The starting design was a 118-residue nanobody directed against a DUF3024 domain-containing protein from an unclassified Actinomadura.

Target sequence: MTCGVWTRRTVVGATAVRLRVRTRLGRAVAMRNLRLLEVALIRKGWRCLWFHTPQPRLWVYAGSGAREVGTLVTVRAVRGGWCYYRSSAGLRRPVASCGDVGVAAELLDAHLKARLFPGTFPG

Starting nanobody, numbered sequentially along the chain: QVQLVESGGGLVQAGGSLRLSCAASRSIGRLVIMGWYRQAPGKQRELVADITEEGDAYYADSVKGRFTIARDNAKNTAYLQMNSLKPEDTAVYYCNALYDEDIPLNLWGQGTQVTVSS

Co-folded model of the target and the binder:
């Protein structure tokens, strides 16, 4: 539910293990939510590529050629539901609840525009 | 600047074997996934096989049991062993590598031709 405020270090021990196990067992939930996000991102003009193993991941990018830049999006279990996460330098960053696909797409769109095309789009 | 260099393609008779190699020209960042895609004339590029840093491999149904992917993490190199080749495997094979950097980077090689004659 509150993906943006989870980083208070109150999720430790058994709860963290249970969430990791739920994520691992939630491949179907991840696939479904990533497909919904994919549709929203394509409508915003992004391209997507799937990586399927060991868990589904969505590569979201712009451009063409031999070098693609973008972000890798995953779905993980949290307290109260499921959230989209993006990867950066080995870290997972929360984006939004999977129940809010439109919000997730807006935030990823803004993030990608700011990182990939600085100064081109109003912030 | 990192580039992917594929090698090992060529012409082979049906039933034969080839081994593709893909090496990064320099090591940068964390190389999370390596793999091969292929594209025959007039068709879309399709996944053949990929492998994670941890060794988890995935194969397209059309190549399962005939192709084997492996990687050497120390050399940032992946290998695709292609056995029991069929004319339908004829395509340009492209190496692909995903790096986990501050801005994640997905790289494609130039491609290597594999031609399987009957």
């Amino acid at each position: 539910m509150t993906c943006g405020v989870w980083t208070r270090r109150t999720v430790v021990g058994a709860t963290a293990v249970r969430l990791r196990v739920r994520t691992r067992l939630g491949r179907a939930v991840a696939m479904r939510n990533l497909r919904l996000l994919e549709v929203a991102l394509i409508r915003k003009g992004w391209r997507c590529l799937w990586f399927h193993t060991p868990q589904p991941r969505l590569w979201v990018y712009a451009g063409s050629g031999a070098r693609e830049v973008g972000t890798l999006v995953t779905v993980r279990a949290v307290r109260g539901g499921w959230c989209y996460y993006r990867s950066s330098a080995g870290l997972r960053r929360p984006v939004a609840s999977c129940g809010d696909v439109g919000v997730a797409a807006e935030l990823l769109d803004a993030h990608l525009k700011a990182r990939l095309f600085p100064g081109t789009f109003p912030g | 600047q990192v580039q992917l260099v594929e090698s090992g393609g060529g012409l082979v008779q049906a039933g034969g074997s080839l081994r593709l190699s893909c090496a990064a020209s320099r090591s940068i960042g964390r190389l999370v996934i390596m793999g091969w895609y292929r594209q025959a004339p007039g068709k879309q590029r399709e996944l053949v096989a990929d492998i994670t840093e941890e060794g988890d491999a995935y194969y397209a149904d059309s190549v399962k049991g005939r192709f084997t992917i492996a990687r050497d993490n120390a050399k940032n190199t992946a290998y695709l062993q292609m056995n029991s080749l069929k004319p339908e495997d004829t395509a340009v094979y492209y190496c692909n590598a995903l790096y986990d950097e501050d801005i994640p980077l997905n790289l494609w090689g130039q491609g290597t031709q594999v031609t399987v004659s009957s």

All structures and outcomes described here were computed rather than measured, each effect resting on how a predicted interface was assessed.

The nanobody engaged the target mainly through CDR3. Its Leu98 lay against the target's Phe51, Trp59 and Leu72, while residues 100 to 102 met the target's Ser88–Gly90 turn. Binder Asn106 and framework Trp108 formed backbone hydrogen bonds with target Glu68 and Ala66, and CDR2 rested on target Thr53. Each variant was compared with the template, the best design up to that point.

The first variant combined T52S in CDR2 with N106D in CDR3. Thr52 had touched target Thr53, and Asn106 had lain against target Trp59 while hydrogen-bonding to Glu68. In short, much weaker binding was predicted, and the template stood. No reliable pose emerged, but an aspartate might be repelled by target Glu68.

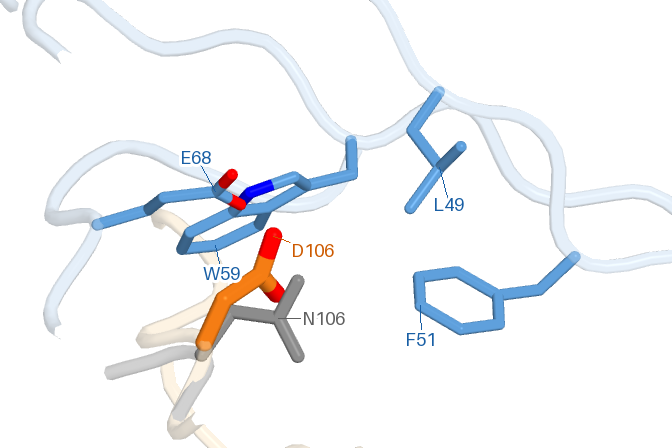
N106D laid onto the earlier pose near target Leu49, Phe51, Trp59 and Glu68, with the old side chain gray, the new one orange and target residues blue. The close-ups each come from a single predicted structure, whose polar contacts are dashed; the text follows the consensus of the predictions, so the two can differ.

The next edit, D102P, replaced a CDR3 aspartate that had a salt bridge to target Arg115 and backbone hydrogen bonds to Arg115 and Ser88. Predicted binding rose, and this variant became the template. The proline only grazed target Ala89, so new contacts did not explain the gain. It may have stiffened the loop or usefully thinned a run of three acidic residues.

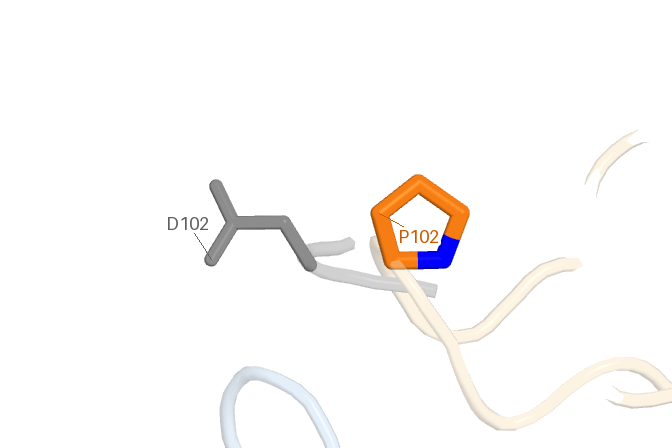
D102P, with the old binder laid onto the new pose and no target residue close enough to be drawn.

T52S was then joined by D56K in CDR2 and L105Y in CDR3. Thr52 and Asp56 had both touched target Thr53, and Leu105 had rested on target Arg67. The set was classed as reducing predicted affinity and was discarded. Lys56 reached target Pro54 and Tyr105 added Val69, but binder Trp108 lost its packing on target Ala66 and Glu68, which may have outweighed those gains.

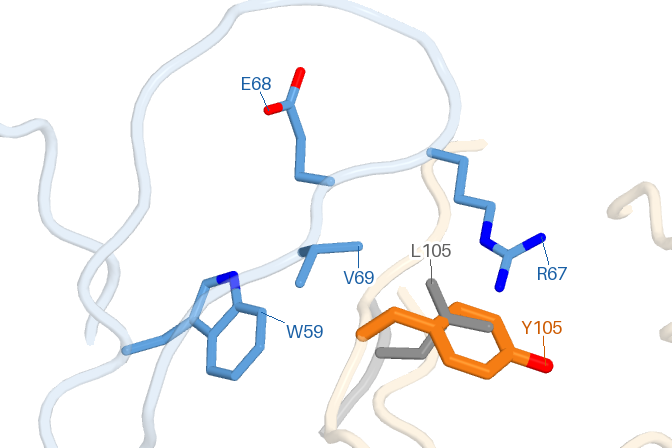
L105Y beside target Trp59, Arg67, Glu68 and Val69.

Another variant combined T52S and L105Y with E101S, at a CDR3 glutamate that had leaned on target Gly90. Taken together, these edits appeared to favor binding in the prediction, and all three entered the template. Ser101 paired its backbone with target Ala89, Ser52 hydrogen-bonded through its backbone to target Thr53, and Tyr105 stayed on Arg67. Binder Leu47 and Asp50 also engaged target His52. The contrast with the preceding variant suggested that shortening Glu101 helped, that Lys56 hurt, or both.

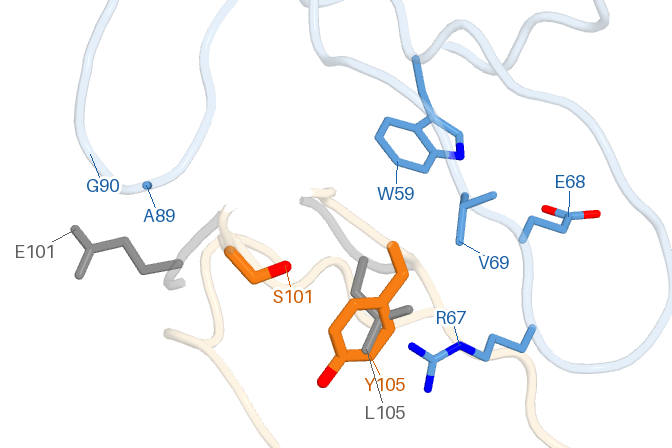
L105Y and E101S with target Trp59, Arg67–Val69, Ala89 and Gly90.

D56K, S101T and P104S were applied next. Asp56 had touched target Pro54, Ser101 had bonded to Ala89, and Pro104 in CDR3 had lain against target Trp59 and Ser88 with a backbone bond to Gly70. Binding was expected to go down, and the template was kept. Lys56 gained a backbone bond to target Thr53, but Thr101 lost the Ala89 bond and Ser104 lost Ser88. Branching at 101 or flexibility at 104 could have disturbed the loop.

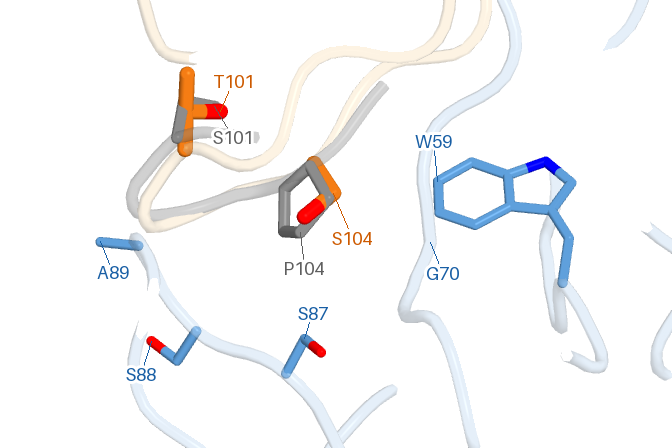
P104S and S101T near target Trp59, Gly70 and Ser87–Ala89.

L98P and S101G altered the leucine lying across target Phe51, Trp59 and Leu72 and the serine bonded to Ala89. The predicted result was far poorer binding, and neither edit was retained. Gly101 preserved the backbone bond, whereas Pro98 reached only Phe51. Proline probably left much of this hydrophobic patch uncovered and may also have distorted the base of CDR3.

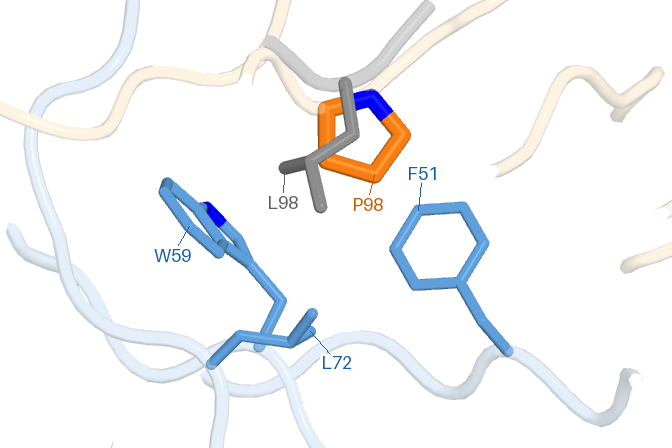
L98P against target Phe51, Trp59 and Leu72.

P104A was tested alone, removing the ring that sat against target Trp59 and Ser88. Modelled binding dropped, so the proline stayed. Alanine kept the Trp59 contact and the Gly70 backbone bond but lost Ser88, and binder Asp100 lost its hold on target Ser88 and Ala89. The ring therefore seemed to position the neighbouring loop as well as fill space.

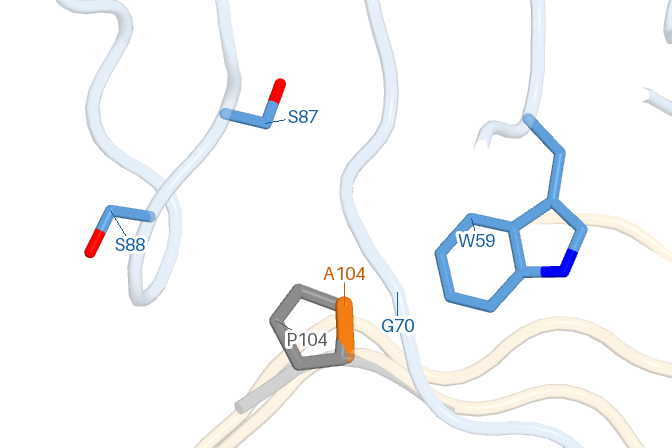
P104A with target Trp59, Gly70, Ser87 and Ser88.

N106H replaced the asparagine that touched target Trp59 and bonded to Glu68 through both backbone and side chain. This edit was computed to reduce affinity and was set aside. Histidine hydrogen-bonded to Trp59 and reached target Tyr61, but neither it nor binder Trp108 retained a side-chain bond to Glu68. The rigid ring may have crowded that arrangement.

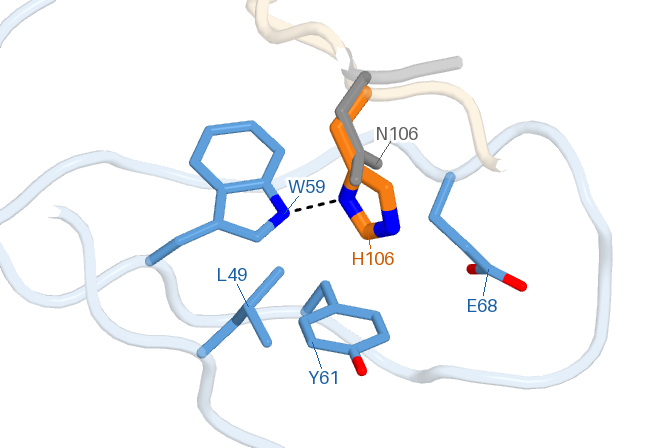
N106H among target Leu49, Trp59, Tyr61 and Glu68.

L98D and D100L exchanged the chemistry of two CDR3 positions. Leu98 had covered the target's hydrophobic patch, and Asp100 had hydrogen-bonded to the backbone of target Ala89 and Gly90. The pair appeared to disfavor predicted binding strongly and was rejected. The complex could not be placed with confidence. Burying a charge on aromatic rings and offering leucine to backbone amides were both plausible causes.

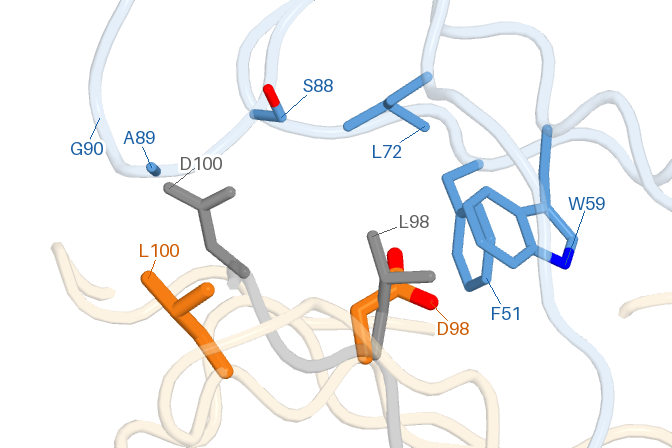
L98D and D100L laid onto the earlier pose, with target Phe51, Trp59, Leu72 and Ser88–Gly90.

N96D and Y105R changed CDR3 residues that had touched target Phe51 and Arg67, respectively. With both applied, binding was predicted to fall sharply, leaving the template unchanged. Asp96 remained against Phe51, while Arg105 lost Arg67 and merely brushed nearby residues. Binder Asn106 and Trp108 each lost a hydrogen bond to target Glu68. An acid beside a phenyl ring, or repulsion between the arginines, could have been responsible.

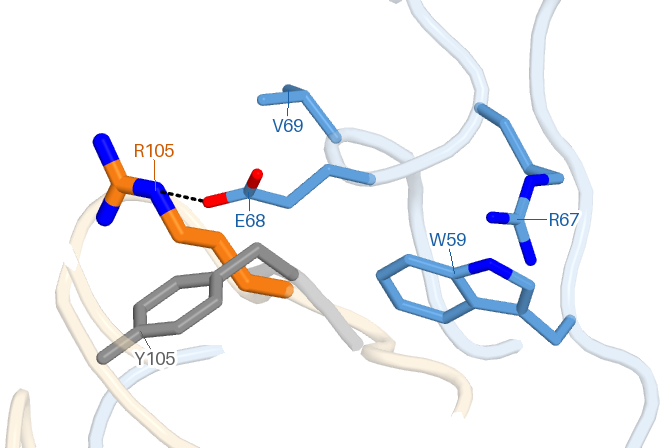
Y105R near target Trp59, Arg67, Glu68 and Val69.

Y58K, D100S and P104A followed. Tyr58 in CDR2 had rested on target His52, Asp100 had held the Ser88–Gly90 turn, and Pro104 had touched Trp59 and Ser88. The prediction was for much weaker binding, and the edits were dropped. No dependable pose was obtained. P104A had already been unfavorable alone, and the other edits may have compounded it by loosening two further contacts.

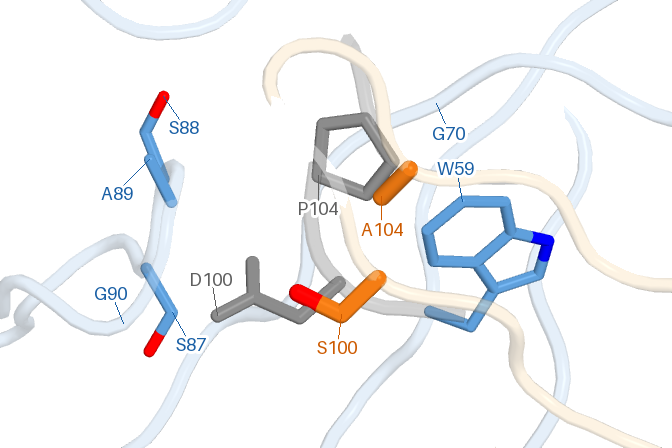
P104A and D100S with target Trp59, Gly70 and Ser87–Gly90.

N106L put a nonpolar side chain in place of the asparagine between target Trp59 and Glu68. Predicted binding stayed about level, and the template was retained. Leucine kept the Glu68 backbone bond and the Trp59 contact and added target Phe51, although binder Leu98 lost that ring. Hydrophobic packing apparently compensated for the missing side-chain hydrogen bond, a trade that histidine had not achieved.

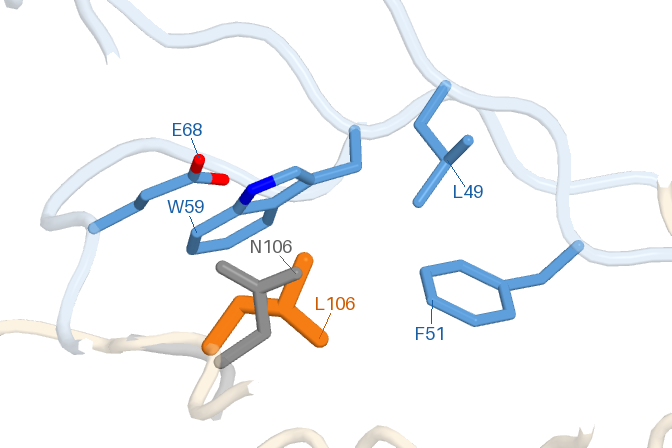
N106L among target Leu49, Phe51, Trp59 and Glu68.

D56N and L107Y changed the CDR2 aspartate against target Pro54 and the CDR3 leucine against target Arg67. The pair was classed as enhancing predicted affinity, and both edits joined the template. Asn56 stayed on Pro54, while Tyr107 both lay against Arg67 and hydrogen-bonded to it, as binder Tyr105 lost that contact. Tyrosine suits arginine, and a neutral amide may suit proline better than an acid does, but the two contributions were not separated.

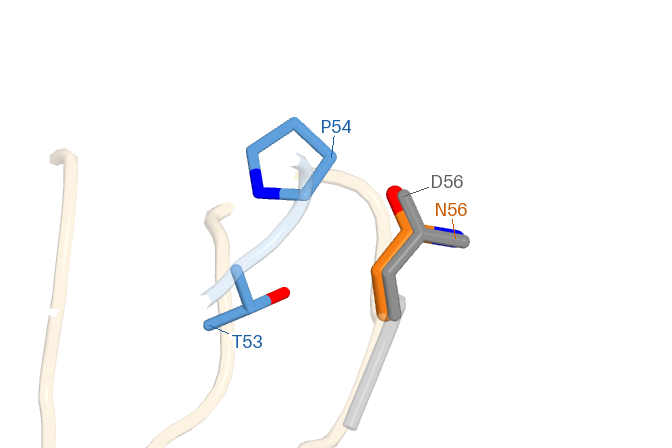
D56N beside target Thr53 and Pro54.

S101G was then examined alone, at the serine whose backbone bonded to target Ala89. It appeared roughly neutral for predicted binding and was not adopted. Glycine kept the bond, suggesting that this position worked through its main chain. Although the template had since changed, the result pointed to L98P as the likelier cause of the earlier loss with L98P and S101G.

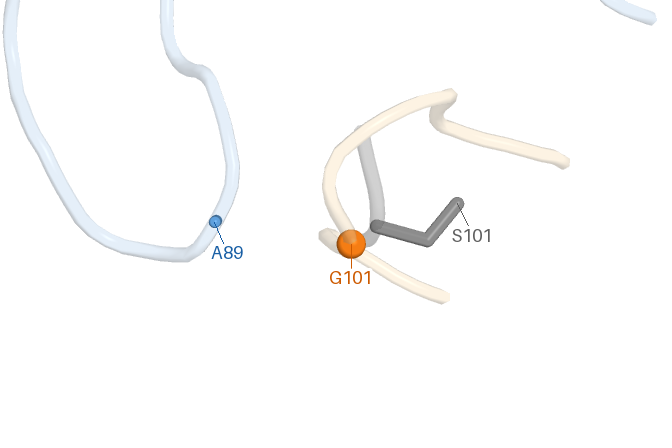
S101G beside target Ala89.

I33T altered the CDR1 isoleucine that lay against target Phe51 and Arg57. With this edit, binding was expected to go down, and isoleucine was kept. Threonine still touched Phe51 and formed hydrogen bonds to target Arg57 and the Thr53 backbone, but binder Asn56 lost target Pro54 and Asp100 lost Ala89. The new polar bonds seemingly did not repay the loss of nonpolar bulk.

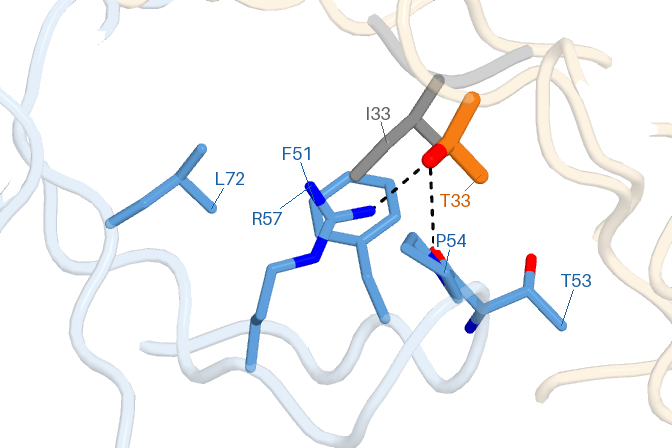
I33T with target Phe51, Thr53, Pro54, Arg57 and Leu72.

I33V, P104S and Y107L were made together. Ile33 had touched target Phe51 and Arg57, Pro104 had met Trp59 and Gly70, and Tyr107 had bonded to Arg67. Far weaker binding was predicted, and the template stood. Val33 no longer reached Arg57, Ser104 lost the Gly70 backbone bond, and Leu107 touched Arg67 without bonding to it. The losses may have been cumulative, with the smaller residue at 33 and the missing proline echoing earlier results.

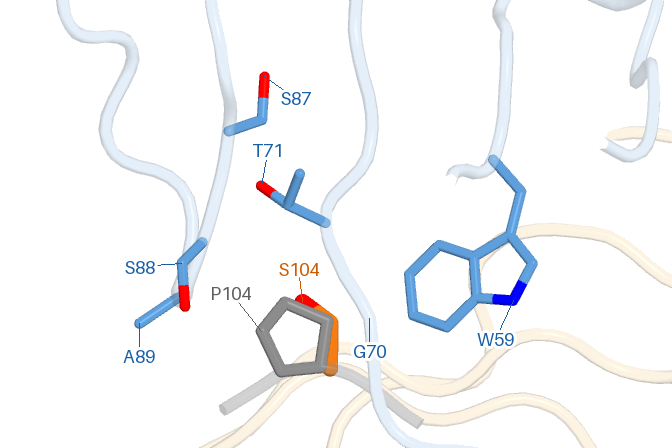
P104S near target Trp59, Gly70, Thr71 and Ser87–Ala89.

The best design overall carried T52S, D56N, E101S, D102P, L105Y and L107Y. Its interface was modelled with confidence, and its predicted binding was far better than that of the starting nanobody.

Final sequence: QVQLVESGGGLVQAGGSLRLSCAASRSIGRLVIMGWYRQAPGKQRELVADISEEGNAYYADSVKGRFTIARDNAKNTAYLQMNSLKPEDTAVYYCNALYDSPIPYNYWGQGTQVTVSS

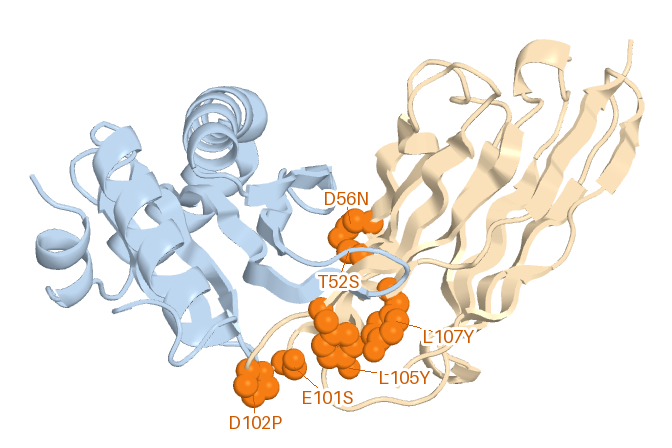
The whole final complex, with the target pale blue, the binder pale orange and the side chains that differ from the start as orange spheres.

For this target, the predictions favored nonpolar bulk over its exposed strands, with binder Leu98 covering target Phe51, Trp59 and Leu72, and Ile33 spanning Phe51 and Arg57. They also favored a CDR3 whose backbone paired with target Gly70, Glu68 and Ala66 through binder Pro104, Asn106 and Trp108, with leucine an acceptable alternative at 106. At the target's Ser88–Gly90 turn, the preferred binder arrangement was Asp100, a serine or glycine at 101, and Pro102. With less certainty, because the edits came in groups, they favored tyrosine beside target Arg67 and small neutral residues at binder positions 52 and 56.

The predictions argued against replacing Pro104 with alanine, introducing histidine at 106, or making position 33 smaller and polar. Proline at 98, acids at 96, 98 or 106, lysine at 56 or 58, arginine at 105 and replacements of Asp100 appeared only in combinations predicted to bind more weakly, and so warranted caution.